Scientist: The target is human PRELI domain-containing protein 2 (PRELID2): MGVSVDVHQVYKYPFEQVVASFLRKYPNPMDKNVISVKIMEEKRDESTGVIYRKRIAICQNVVPEILRKSLSTLVILCWKKVSILKVPNIQLEEESWLNPRERNMAIRSHCLTWTQYASMKEESVFRESMENPNWTEFIQRGRISITGVGFLNCVLETFASTFLRQGAQKGIRIMEMLLKEQCGAPLAE

The starting binder is an antibody Fv: VH: QVQLQESGAGLVKPSETLSLTCGVAGGSFSGYYWSWIRQPPGKGLEWIGEIYHSGSTSYNPSLKSRVTISVDTSKSQFSLKLSSVTAADTAVYYCARDEWYYDLSGYFDYWGQGTLVTVSS VL: DIQMTQSPSILSASVGDRVTITCRASQSIYSWLAWYQQKPGKAPTLVIYDASSLESGVPSRFSGTESGTEFTLTISSLQPDDFATYYCQQYDSYPLTFGQGTKLEIK

Modelled complex:
Amino acid sequence: MGVSVDVHQVYKYPFEQVVASFLRKYPNPMDKNVISVKIMEEKRDESTGVIYRKRIAICQNVVPEILRKSLSTLVILCWKKVSILKVPNIQLEEESWLNPRERNMAIRSHCLTWTQYASMKEESVFRESMENPNWTEFIQRGRISITGVGFLNCVLETFASTFLRQGAQKGIRIMEMLLKEQCGAPLAE
Amino acid sequence: QVQLQESGAGLVKPSETLSLTCGVAGGSFSGYYWSWIRQPPGKGLEWIGEIYHSGSTSYNPSLKSRVTISVDTSKSQFSLKLSSVTAADTAVYYCARDEWYYDLSGYFDYWGQGTLVTVSS
Amino acid sequence: DIQMTQSPSILSASVGDRVTITCRASQSIYSWLAWYQQKPGKAPTLVIYDASSLESGVPSRFSGTESGTEFTLTISSLQPDDFATYYCQQYDSYPLTFGQGTKLEIK
Repeated sequence: MGVSVDVHQVYKYPFEQVVASFLRKYPNPMDKNVISVKIMEEKRDESTGVIYRKRIAICQNVVPEILRKSLSTLVILCWKKVSILKVPNIQLEEESWLNPRERNMAIRSHCLTWTQYASMKEESVFRESMENPNWTEFIQRGRISITGVGFLNCVLETFASTFLRQGAQKGIRIMEMLLKEQCGAPLAE
Repeated sequence: QVQLQESGAGLVKPSETLSLTCGVAGGSFSGYYWSWIRQPPGKGLEWIGEIYHSGSTSYNPSLKSRVTISVDTSKSQFSLKLSSVTAADTAVYYCARDEWYYDLSGYFDYWGQGTLVTVSS
Repeated sequence: DIQMTQSPSILSASVGDRVTITCRASQSIYSWLAWYQQKPGKAPTLVIYDASSLESGVPSRFSGTESGTEFTLTISSLQPDDFATYYCQQYDSYPLTFGQGTKLEIK
């Protein structure tokens, strides 16, 4: 069993501007948990115009600090029993398919850290809004499934879903900051 | 091609401060951790500590009370000071670059040639 | 501190031999282990990182494996250039620690 977090946001900026800001999103001073991002691969399909990109992100692991501060007996047991939670940083792989002709972009990411205990995946889409062609719709679904820690699986999944939701909210704020900085005020209806 | 080079006095008197500098050439200084590692003659390797280009440090607890590592990003250099030295601090001192999956402390992919520092009266 | 224990301390072998060097961690370090080769009077050089990944420029006769807290460096067909001291090093947690070394010498 796993938990999922769904996000839906409309950026009041055209698709091309939103994509440009997304590709420059990290590193960003507002998200100190993302330490570095490196482009590993980039390919252009000349027949379709689709641009594929693979990136690796290193993120600070804030799980141990949050667990320590909770003071719950279950959380303390988890902290003491699961050494994998103590790694200093986590690694995420992100793949993107930008289709300029169709004005959409698909993104898939997953965690490369903790793979023997957890599956952490995220799918996102940017596309032109049906409400206003000068706006961009963002849809994201994150899923976390934890196995191999026994009865603590549900506690860790609940904690991880909170972390995933907070990360999505932070990403949205970073995007809005970048769009305002680069493109000015949001476009009204 | 990254190149690291240690420099400093090779002879230090007991109770004084050992001081070394590592110059980095041929690559980016920013975005990496930089470490000092020592090896007493005929013995194994001991990690002393590391510094990030921001000035953030981590030290081996066995040496923490006596060690200071500093960085000068404008010169692509970092330095080691080890106070109150004794004969036990006689070693070859290496500087090295930490490569641990972007910005993490980890393994050492580039090493300086090493410099012998002898503590003797 | 995570203690890294290498065995054997000294290994005598002939050119062409298959040799293995073992390193045991005092606790789980996942795959966060590197192997270094050091020749007399020289700095160590990286051979293996992430327990099994071969560093660029290192001959394919070198390989690394892991099982639990035990890590093994294997040289499939020993060459004259391979006689050196080998160190393992963990980078799971601070302080970073090395094994005591294994000297590989000609029989």

Numbering is sequential along each chain. What is the site like?

Colleague: It is mostly strands, with a few loops, and mixes charged, polar and hydrophobic side chains. All structures and binding outcomes here are computer predictions rather than measurements.

Scientist: After light Y30S, does the binder attach better?

Colleague: No, it is predicted to attach as poorly as before. The starting antibody has no reliable placement on the target, and trimming this CDR-L1 ring to serine supplies none. The start remains the incumbent, our best so far.

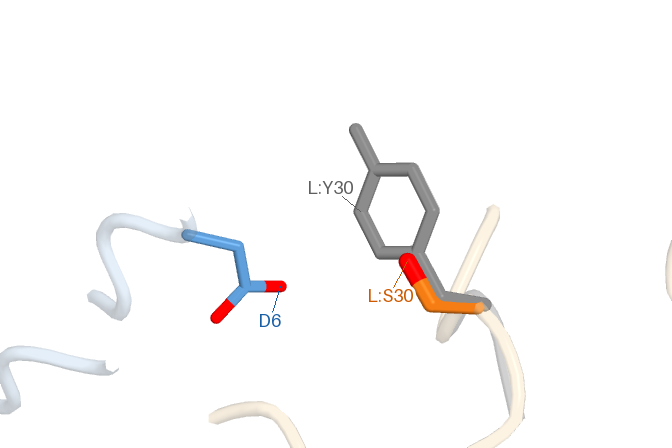
Light Y30S near target D6, with the old binder overlaid on the new pose, the old side chain gray, the new orange and target residues blue. These views use one predicted model apiece and draw its polar contacts as dashes; only those that persist from model to model count as bonds in the text.

Scientist: Does light S93D/L96Y make the association less stable?

Colleague: No, predicted stability is equally poor. Adding an acid and an aromatic ring to CDR-L3 leaves the placement uncertain, so neither edit is kept.

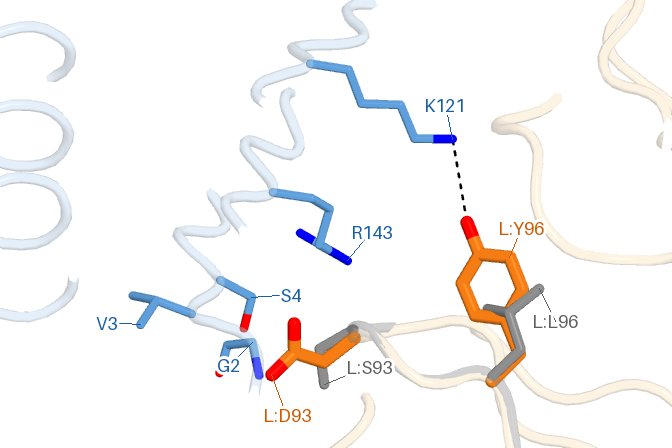
Light S93D/L96Y near target G2, V3, S4, K121 and R143, with the old binder overlaid.

Scientist: Does light Y30R render the binder less effective?

Colleague: No, it is modelled as equally ineffective. With a positive charge here there are still no trustworthy contacts to interpret, and the incumbent stays.

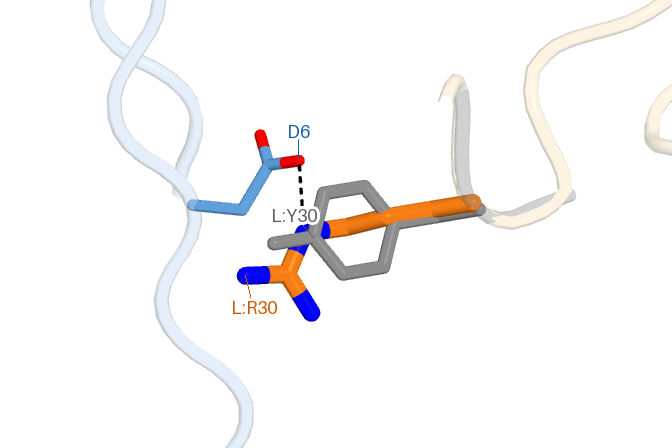
Light Y30R near target D6, with the old binder overlaid.

Scientist: Is heavy S56Y/S58D/L104F a favourable change?

Colleague: Yes, predicted binding improves greatly, making this the incumbent. A defined complex now emerges. In CDR-H2, heavy Y56 rests against target H110, T115 and K121 and hydrogen-bonds to the backbone of target C111 and M120. Heavy D58 hydrogen-bonds to target S119 and forms a salt bridge with target K121. In CDR-H3, heavy F104 covers target E123, S124, V125, I139 and R141. Broad rings and a complementary charge plausibly anchor the antibody, though this design alone cannot apportion credit.

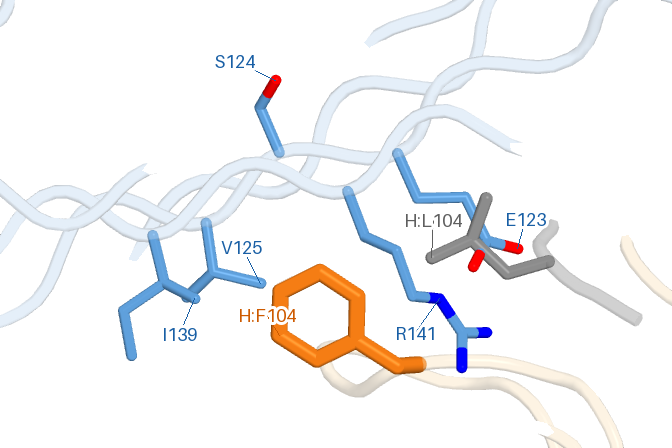
Heavy L104F near target E123, S124, V125, I139 and R141, with the old binder overlaid.

Scientist: Does heavy H53K favour binding or disfavour it?

Colleague: It disfavours predicted binding and is dropped. Like the histidine, this CDR-H2 lysine only grazes target E95, forming no salt bridge. Meanwhile heavy D58 loses its bonds to target S119 and K121, and new contacts nearby apparently do not compensate.

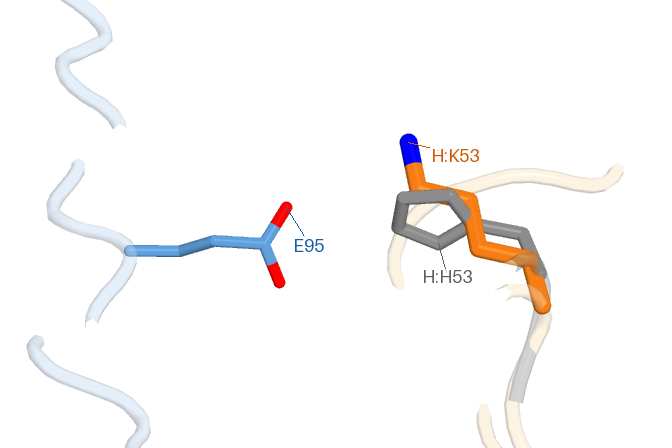
Heavy H53K near target E95.

Scientist: Does light D92Y make the binder stick better?

Colleague: No, computed binding is far worse. Light D92, in CDR-L3, hydrogen-bonds to target S4 but sits near the like-charged target D6. Tyrosine removes that repulsion and bonds to D6 instead. However, the S4 bond goes, as do heavy D58's bonds, suggesting that the bulky ring shifts the wider interface. The aspartate stays.

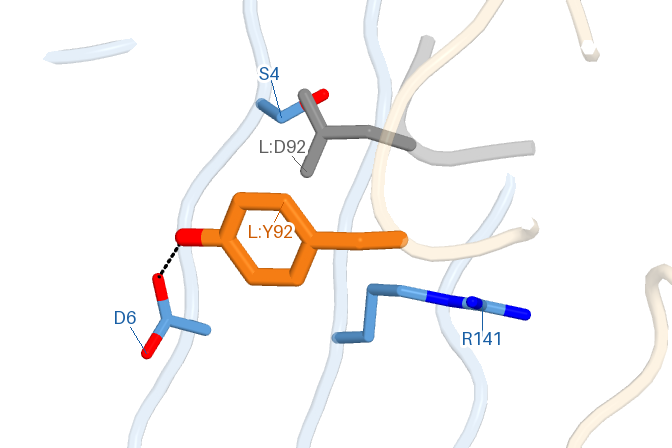
Light D92Y near target S4, D6 and R141.

Scientist: With heavy D58S/F104L and light Y30S, does it attach better?

Colleague: No, it is expected to attach less well, so the incumbent holds. Heavy S58 keeps the bond to target S119 but not the salt bridge, heavy L104 misses target V125, and light S30 merely brushes target D6, where tyrosine packs. Still, this design has a defined placement and differs from the lone light Y30S design only by heavy S56Y, which points to that tyrosine as an anchor.

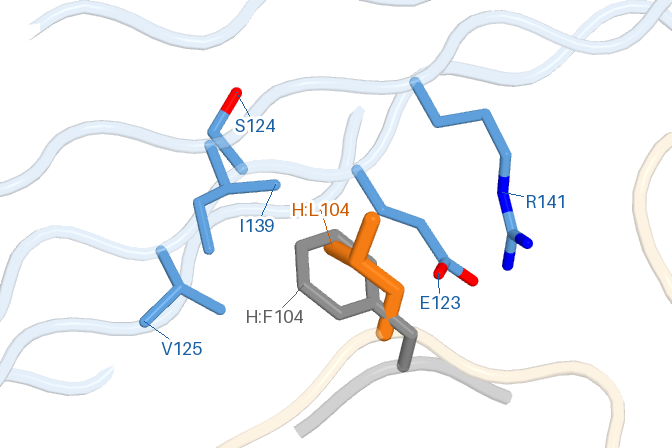
Heavy F104L near target E123, S124, V125, I139 and R141.

Scientist: Does heavy E99L with light Y30R/D50K destabilise the association?

Colleague: No, it is predicted to be slightly more stable, and this becomes the incumbent. Light R30 retains the packing against target D6, adding a salt bridge to it and a hydrogen bond to target S4. In CDR-H3, heavy L99 just reaches target R108, whereas glutamate has no lasting contact. Light position 50, in CDR-L2, has none either way. The arginine may explain the gain, but its effect is not isolated.

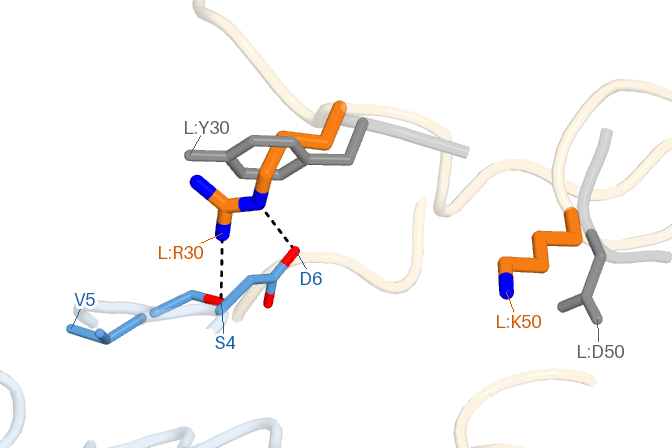
Light Y30R/D50K, shown with target S4, V5 and D6.

Scientist: Does light W32D make the binder less effective?

Colleague: Yes, far less effective in the prediction, so it is discarded. This CDR-L1 tryptophan lies against target D6 and R141 and hydrogen-bonds to D6. With aspartate, the antibody has no reliable placement. Removing a broad ring while putting an acid beside an acid is the likely cause.

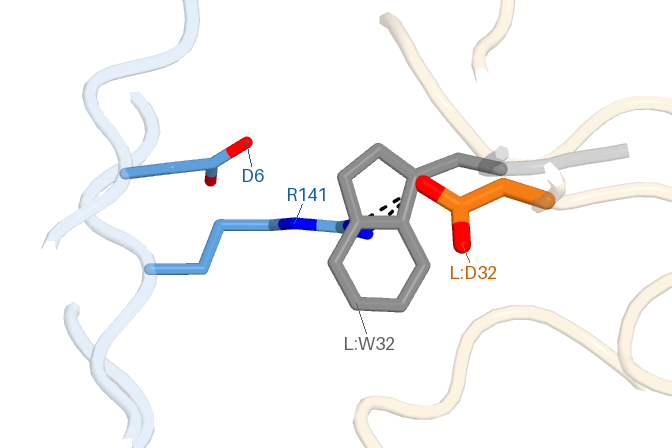
Light W32D near target D6 and R141.

Scientist: Is heavy W100T with light S93T favourable?

Colleague: It is predicted to be neutral, and the incumbent stays. In CDR-H3, heavy T100 trades tryptophan's packing against target W97 for hydrogen bonds to target R108. Light T93 still touches target G2 and adds a bond to target S4. Heavy D58 loses its bonds, so gains and losses may cancel.

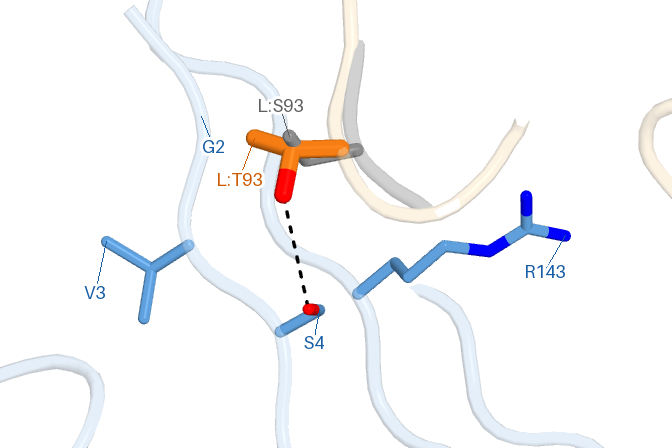
Light S93T near target G2, V3, S4 and R143.

Scientist: Does heavy D58S alone favour or disfavour binding?

Colleague: It strongly disfavours modelled binding, so aspartate remains. Serine preserves the hydrogen bond to target S119 but loses the salt bridge to target K121, and heavy Y33 leaves target R108 and H110. Since the previous design loses that bridge without penalty, aspartate probably also helps seat the surrounding loops.

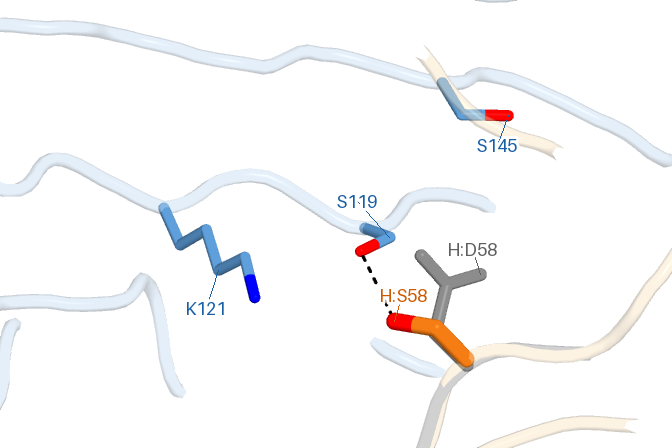
Heavy D58S near target S119, K121 and S145.

Scientist: Does heavy G106D make it stick better?

Colleague: No, predicted binding is probably worse, and the edit is dropped. This CDR-H3 glycine hardly reaches target R143, while aspartate forms salt bridges with target K121 and R143. But heavy Y56 and D58 lose their hold on K121, so the new acid may compete for a lysine already engaged.

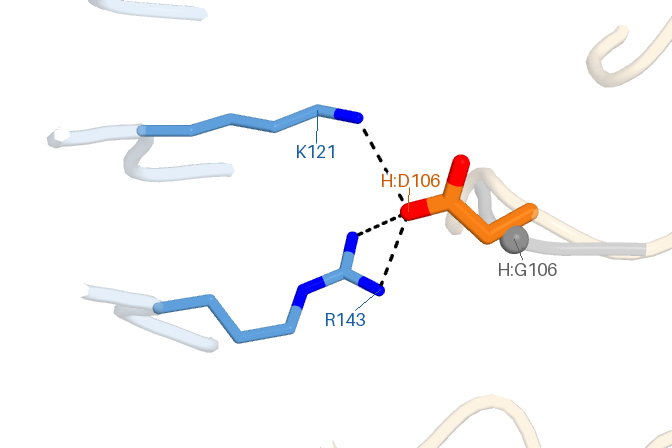
Heavy G106D near target K121 and R143.

Scientist: After heavy Y107A with light R30S, does it attach better?

Colleague: Yes, slightly better by prediction, making it the incumbent. Heavy position 107, in CDR-H3, has no persistent target contact before or after. Light S30 replaces arginine's contacts, salt bridge included, with a hydrogen bond to target D6. Elsewhere, heavy Y102 gains a bond to target N104. These contacts do not clearly explain the gain.

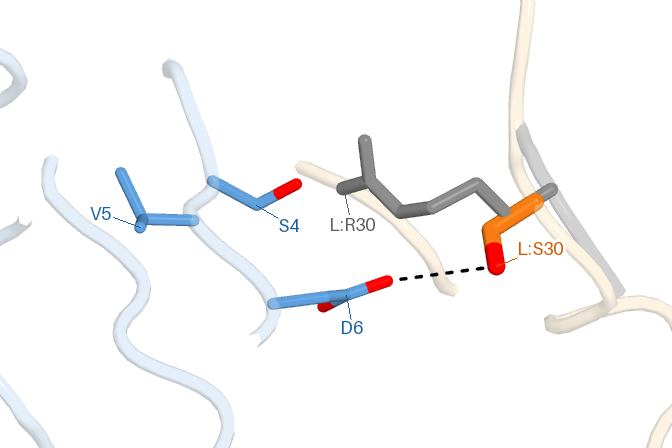
Light R30S near target S4, V5 and D6.

Scientist: Does heavy S105T make the association less stable?

Colleague: No, computed stability is about the same, and serine stays. In CDR-H3, both residues hydrogen-bond to target E123, R141 and R143 through backbone or hydroxyl. Threonine adds packing against E123, perhaps offset by the loss of heavy D58's salt bridge.

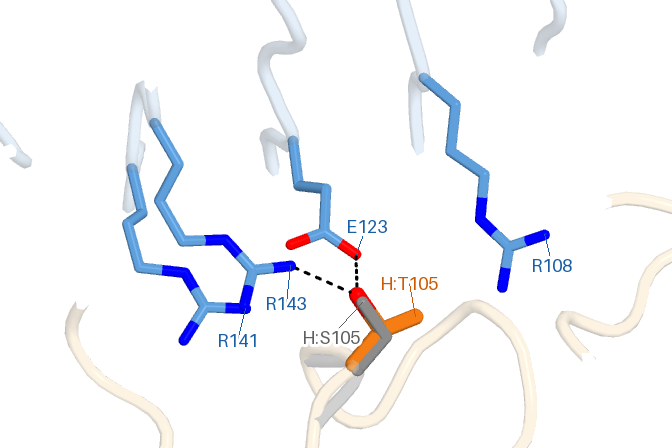
Heavy S105T near target R108, E123, R141 and R143.

Scientist: Which design is best overall?

Colleague: The incumbent, carrying heavy S56Y/S58D/E99L/L104F/Y107A and light Y30S/D50K, is predicted to bind far better than the start: VH: QVQLQESGAGLVKPSETLSLTCGVAGGSFSGYYWSWIRQPPGKGLEWIGEIYHSGYTDYNPSLKSRVTISVDTSKSQFSLKLSSVTAADTAVYYCARDLWYYDFSGAFDYWGQGTLVTVSS VL: DIQMTQSPSILSASVGDRVTITCRASQSISSWLAWYQQKPGKAPTLVIYKASSLESGVPSRFSGTESGTEFTLTISSLQPDDFATYYCQQYDSYPLTFGQGTKLEIK

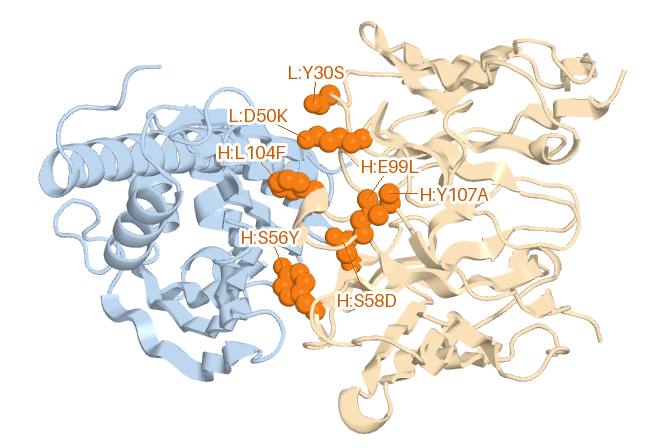
The final complex, with the target pale blue, the binder pale orange and side chains differing from the start as orange spheres.

Scientist: What does this target want from a binder?

Colleague: The predictions favour tyrosine at heavy 56 against target H110 and K121, aspartate at heavy 58 beside target S119 and K121, and tryptophan at light 32 across target D6 and R141. Phenylalanine at heavy 104 appears to suit target V125 and I139, though it is never tested alone. Heavy 105 accepts either serine or threonine, and light 30 needs no positive charge.

They disfavour serine at heavy 58, aspartate at light 32, tyrosine at light 92, lysine at heavy 53 and probably aspartate at heavy 106. A tempting new contact seems to offer little if it unsettles the existing anchors.